The target is a four-helix bundle copper-binding protein from Betaproteobacteria.

Target sequence: MTHTTDPKMQACIEACNQCYQTCLHDAMNQCLESGGKHVAADHFRLMMNCAEICQTSTNFMLGSSAFSQQVCGVCAEICDACARSCEQLGMEDCARACRKCAESCRQMAG

Starting minibinder sequence: SERRYFLEATKLAKDEIFSIYDQHFTVGITKDQAARKYRRVKRKVLKRYGGKLSPENRQHLEDIIDIIIGFLRRNM

Modelled complex:
């Protein structure tokens, strides 16, 4: 990434961007088209929350917020929960994106 | 079937709600105008499909619609 020299932060931004796009896209397309367990309110809300916190984490890191590490900590927890929910439903791409994002966010959080 | 009606309802809601979201940025409708339109879509979808669903699944449909609307309103 062209705007930071910290490789850890750059990897985290990329992982958060990928997780955001995957969670939002899969919630609004795969989940709504599949129905059933994929639109259970707890799973669907978690997908949307994960997308939102990933976008927020990206914004905080790009803006050099003093609270970036704290936000990434919350993001990691939500991404872990989302990954578990996706795994239970066989949503492998989303689960993988969430797991990668959670790991990157944990490294940022310290 | 009840599953088919549920899927039809969520697709209709998603499509119309995202159209309203797009109007905010393309035509310049205000956040208050969009909020009223979102509520109108919710009411329409529940009126058209609510009677075709069990009370539990009707509440579930309402929850999904509210989640989508809430997300978009926070991102306007």
């Amino acid at each position: 990434m062209t705007h930071t020299t910290d490789p850890k932060m750059q990897a985290c931004i990329e992982a958060c961007n990928q997780c955001y796009q995957t969670c939002l896209h899969d919630a609004m397309n795969q989940c709504l088209e599949s129905g059933g367990k994929h639109v259970a309110a707890d799973h669907f809300r978690l997908m949307m929350n994960c997308a939102e916190i990933c976008q927020t984490s990206t914004n905080f890191m790009l803006g050099s917020s003093a609270f970036s590490q704290q936000v990434c900590g919350v993001c990691a927890e939500i991404c872990d929960a989302c990954a578990r929910s996706c795994e239970q439903l066989g949503m492998e791409d989303c689960a993988r994106a969430c797991r990668k994002c959670a790991e990157s966010c944990r490294q940022m959080a310290g | 079937s009840e599953r088919r009606y549920f899927l039809e309802a969520t697709k209709l809601a998603k499509d119309e709600i995202f159209s309203i979201y797009d109007q905010h940025f393309t035509v310049g409708i205000t956040k208050d105008q969009a909020a009223r339109k979102y509520r109108r879509v919710k009411r329409k979808v529940l009126k058209r499909y609510g009677g075709k669903l069990s009370p539990e699944n009707r509440q579930h449909l309402e929850d999904i619609i509210d989640i989508i609307i809430g997300f978009l309103r926070r991102n306007m």

All structures and effects on binding described here are computed, not measured.

The first step mutates F to I at position 18, in the binder's first helix, and predicted affinity is essentially unchanged. F18 rests against the target's M28, whereas the smaller I18 only grazes it, which suggests that the phenyl ring contributes little. The starting design remains the reference, the best design so far, on which each new variant is built and against which it is judged.

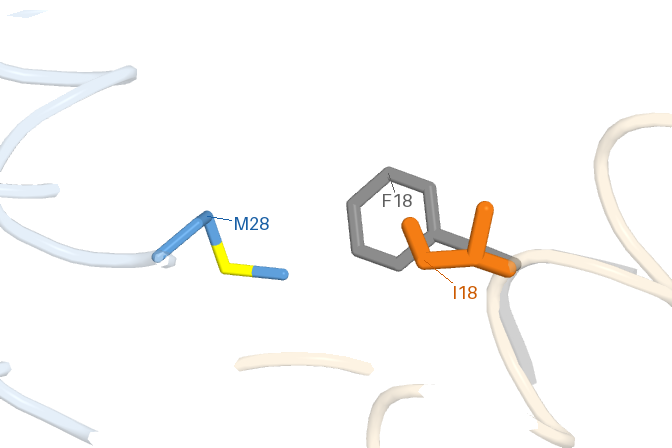
F to I at position 18 beside target M28, with the old side chain in gray, the new one in orange and the target in blue. These views use one predicted model apiece and draw its polar contacts as dashes; only those that persist from model to model count as bonds in the text.

The next step pairs R to Y at position 3 with I to W at position 67, for a large predicted loss. In the reference, binder R3 hydrogen-bonds to the backbone of target S34, and I67, in the third helix, nestles against target F44, R45 and M48. The variant cannot be placed reliably on the target, so its contacts offer no explanation, and neither mutation can be blamed alone. Both are dropped.

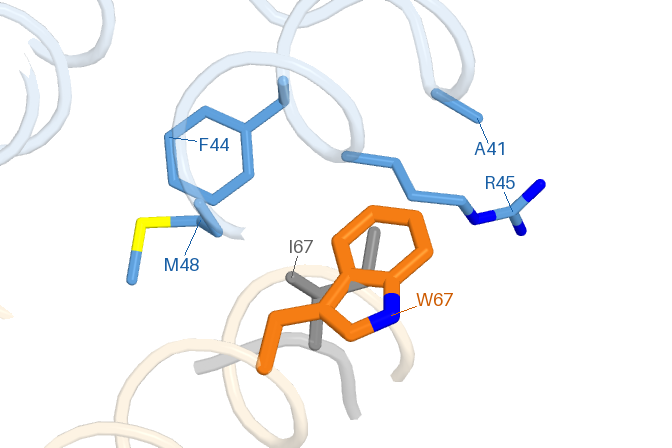
I to W at position 67, with target A41, F44, R45 and M48.

Mutating R to K at position 4 has no appreciable effect on predicted binding. Neither side chain makes a lasting contact with the target from this first-helix position, and the positive charge is preserved. The reference keeps R4.

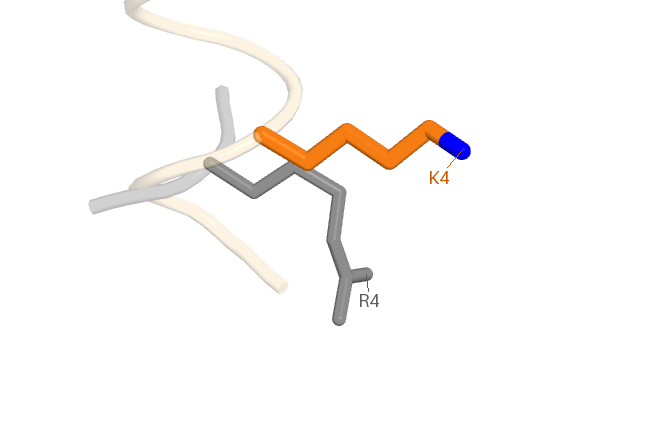
R to K at position 4, with no target residue near enough to be shown.

Back in the interface, F to W at position 18 is expected to enhance affinity greatly. Where F18 reaches only the target's M28, W18 lies against both L24 and M28. The larger indole ring probably spans a hydrophobic patch that neither F nor I can cover. This variant becomes the reference.

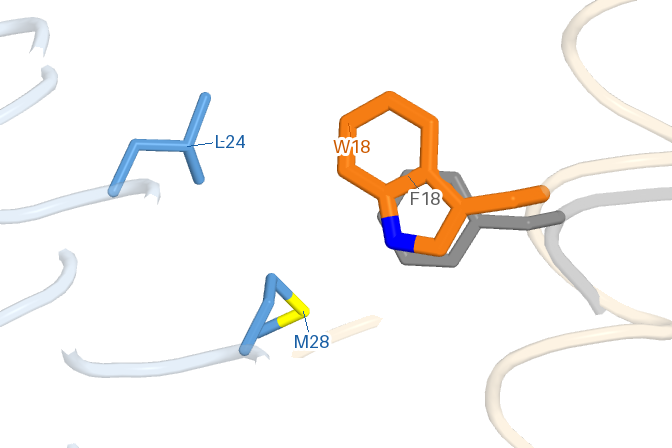
F to W at position 18, with target L24 and M28.

In the third helix, F to I at position 71 brings a large predicted loss. F71 touches target L24, M48 and E52, but I71 retains only M48. Hydrophobic character alone seems insufficient here, since a short, branched side chain lacks the reach and broad face of the ring. F71 stays.

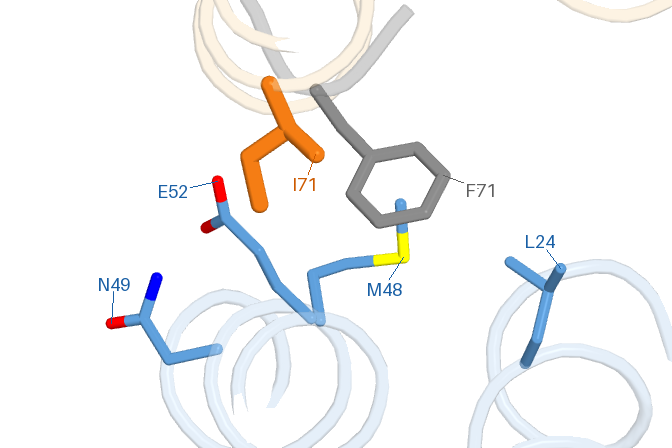
F to I at position 71, with target L24, M48, N49 and E52.

Changing I to W at position 64 is expected to reduce affinity sharply. I64 sits against target V39 and F44, and W64 keeps these while adding L32. Binder I67 also picks up target A41. Elsewhere, however, the binder's K14, W18 and H60 lose their packing against L32, L24 and V39, respectively. The bulky ring appears to make room for itself at its neighbours' expense, so the mutation is set aside.

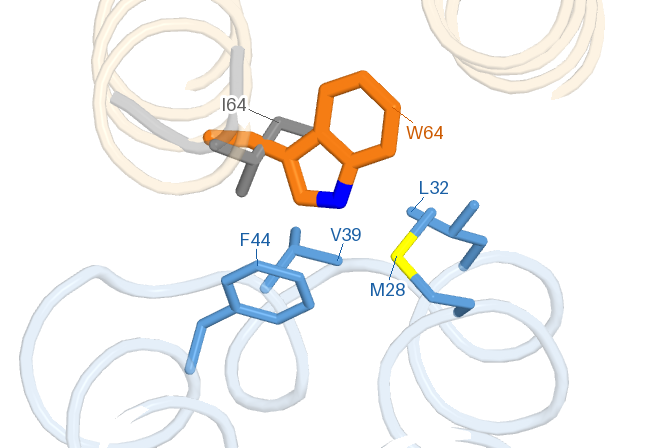
I to W at position 64, with target M28, L32, V39 and F44.

A step in the first helix, K to F at position 14, gives a large predicted loss. K14 combines two roles: its hydrocarbon stem lies along target M28 and L32, while its amino group hydrogen-bonds to N29 and the backbone of M28. F14 preserves the packing but cannot form those bonds. In this reference their absence seems to outweigh new contacts of binder I67 with target A41 and binder I68 with target M48. K14 is retained.

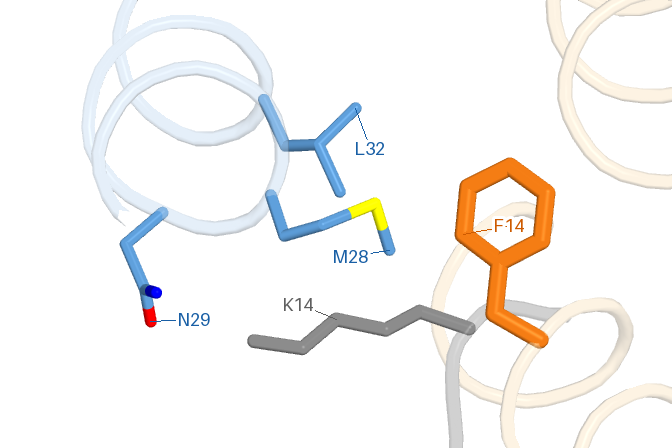
K to F at position 14, with target M28, N29 and L32.

The mutation K to W at position 14 is also expected to reduce affinity strongly. No dependable bound arrangement emerges, so the cause is uncertain, although a rigid indole may be a poor substitute for the flexible lysine that bonds to target M28 and N29. The reference is unchanged.

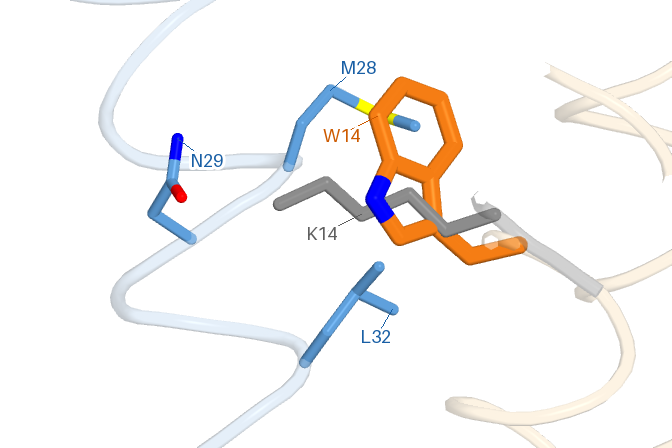
K to W at position 14, with target M28, N29 and L32.

Combining I to L at position 17 with I to S at position 68 yields a predicted gain. Position 17 has no persistent contact with the target before or after. I68 leans on target M28 and F44, which S68 scarcely reaches, yet binder I64 now meets target L32 and binder I67 meets target A41. A smaller residue at 68 may let the third helix settle more closely, or L17 may adjust the binder's own packing; the step does not separate the two. Both mutations enter the reference.

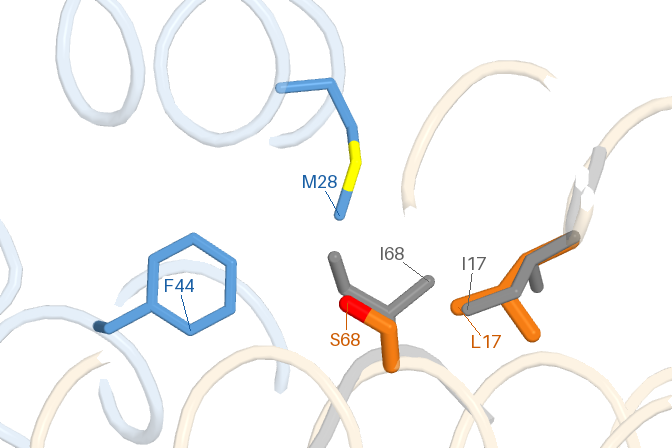
I to S at position 68 and I to L at position 17, with target M28 and F44.

With K to R at position 14, predicted affinity holds steady. R14 reproduces the hydrogen bonds to target N29 and the M28 backbone, along with the packing against M28 and L32, as befits another long, positively charged donor. Binder W18 loses touch with target M28 at no evident net cost. The reference keeps K14.

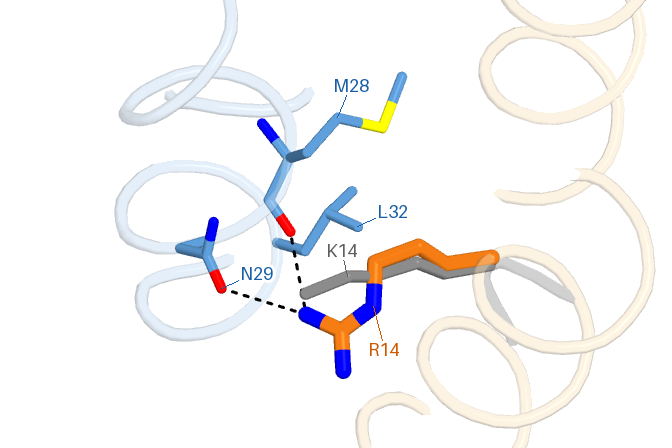
K to R at position 14, with target M28, N29 and L32.

When K to R at position 14 is joined by R to E at position 74, the result is a large predicted loss. R14 again keeps the lysine's contacts, and because it is neutral alone in this same reference, position 74 is the likely cause. R74 forms a salt bridge with target E52, whereas E74 puts a negative charge beside that carboxylate, presumably turning attraction into repulsion. Hydrogen bonds from binder N75 to target E52 and from binder R3 to the backbone of target E33 also disappear. Neither mutation is kept.

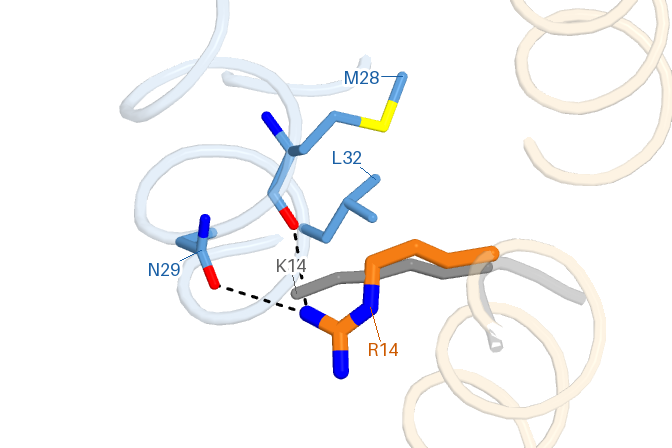
K to R at position 14 in the paired variant, with target M28, N29 and L32.

Shortening K to S at position 14 is expected to reduce affinity substantially. Serine can form hydrogen bonds, but it is apparently too short to reach the lysine's partners. It merely brushes target M28 and leaves N29 and L32 behind, while binder W18 also loses its contact with M28. K14 stays in place.

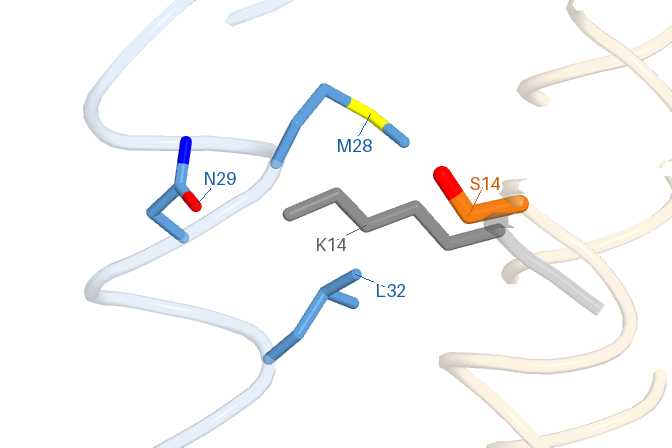
K to S at position 14, with target M28, N29 and L32.

Earlier in the first helix, F to W at position 6 produces a predicted gain. F6 contacts target V39. W6 keeps that contact, extends over G35 and hydrogen-bonds to the backbone of L32. Tryptophan probably suits this spot because it offers both a wider ring and an NH donor, which phenylalanine lacks. W6 is carried into the reference.

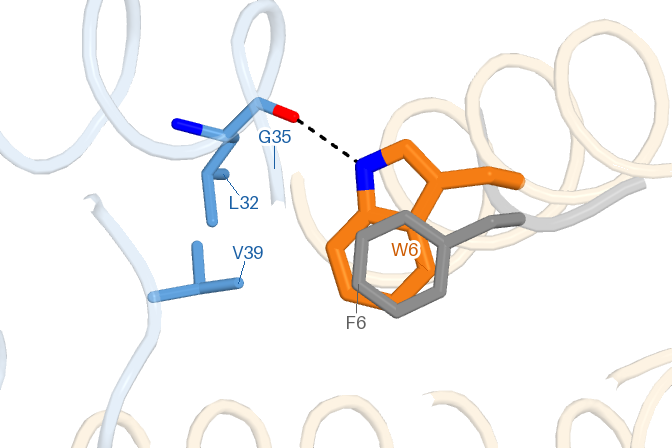
F to W at position 6, with target L32, G35 and V39.

Together, D to F at position 63 and F to H at position 71 are expected to reduce affinity greatly. D63 touches target A41, and F63 adds F44 and R45. H71 keeps target L24 and M48 but gives up the contact F71 makes with E52. In addition, binder I67 parts from target A41 and R45, and binder N75 loses its hydrogen bond to E52. F63 may crowd I67, or the smaller, more polar H71 may fit its patch less well. Neither is tested alone, and both are discarded.

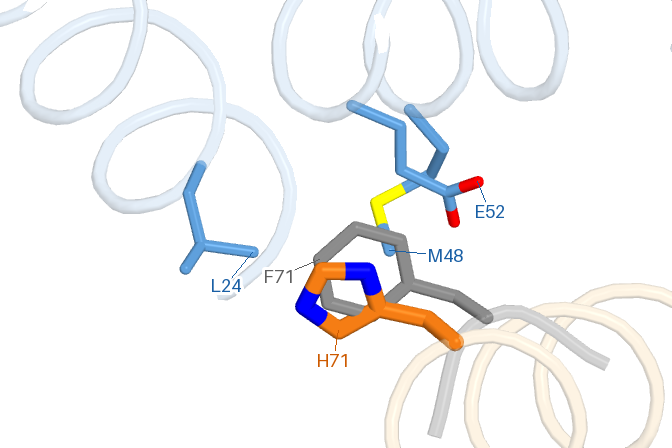
F to H at position 71, with target L24, M48 and E52.

Applied to the current reference, K to F at position 14 leaves predicted affinity about level. F14 again lies against target M28 and L32 without the lysine's hydrogen bonds, while binder H60 gains target A40 and binder I64 loses target L32. The contrast with the earlier large loss suggests that context matters, since the reference now carries W6, L17 and S68. These may make the lysine's bonds less necessary, though the contacts do not settle the question. K14 is kept.

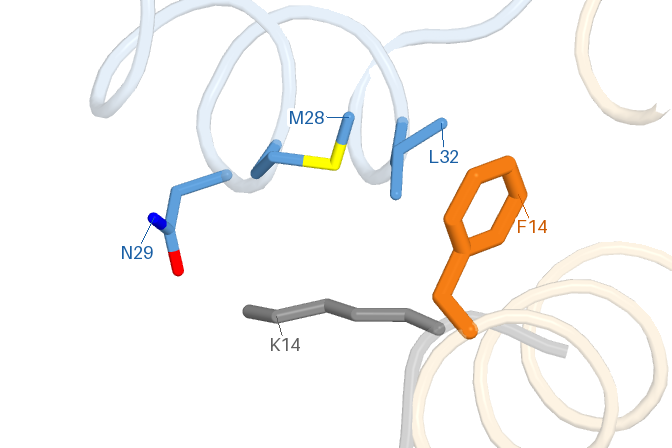
K to F at position 14 in the current reference, with target M28, N29 and L32.

Mutating H to Y at position 60 gives neither a clear predicted gain nor a loss. H60 rests on target V39, and Y60 also reaches the loop residues G36 and A40. These extra contacts seem to add little, and the reference stands.

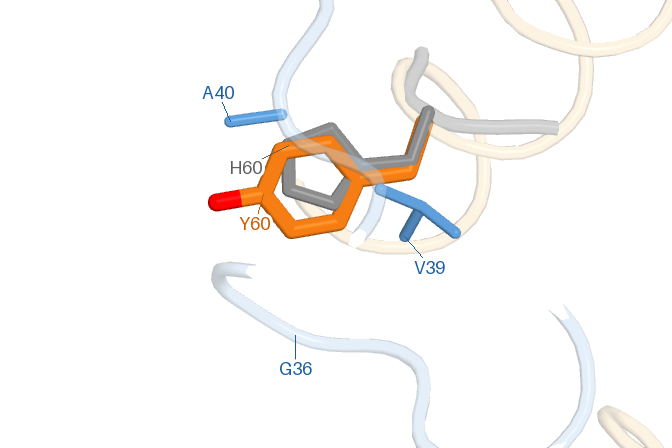
H to Y at position 60, with target G36, V39 and A40.

The best design overall carries F to W at positions 6 and 18, I to L at position 17 and I to S at position 68. It shows a large predicted gain over the start, and its interface is modelled with confidence.

Final sequence: SERRYWLEATKLAKDELWSIYDQHFTVGITKDQAARKYRRVKRKVLKRYGGKLSPENRQHLEDIIDISIGFLRRNM

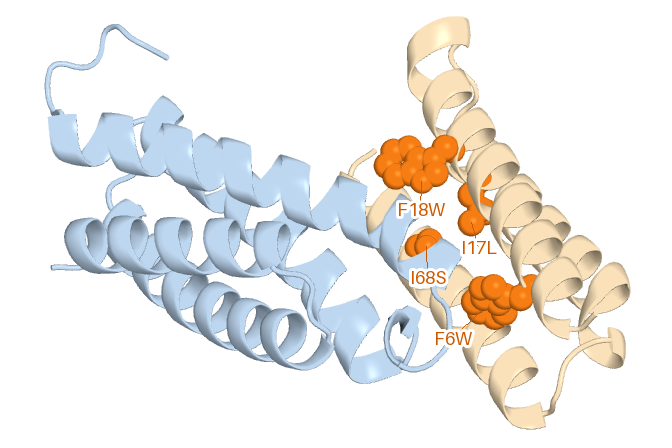
The whole final complex, with the target in pale blue, the binder in pale orange and the side chains that differ from the start as orange spheres.

For this target, the predictions favor a binder whose first and third helices cover a hydrophobic surface and bond to the polar groups around it. On the first helix, they favor tryptophan at position 18, spanning target L24 and M28, and at position 6, covering target G35 and V39 while bonding to the L32 backbone. Position 14 is most dependable as a long donor, K or R, reaching target N29 and the M28 backbone. S and W fare poorly where tried, and F is tolerated only in the later reference.

On the third helix, the predictions favor keeping I64 and I67 around target F44, F71 across target L24, M48 and E52, and a positive R74 that joins N75 in engaging E52. A small S68 is favored in combination with L17. They argue against tryptophan at position 64, a short branched residue at 71 and a negative charge facing target E52. Added bulk appears useful where it reaches more of the target without dislodging neighbouring contacts, but extra contact alone does not ensure a predicted gain.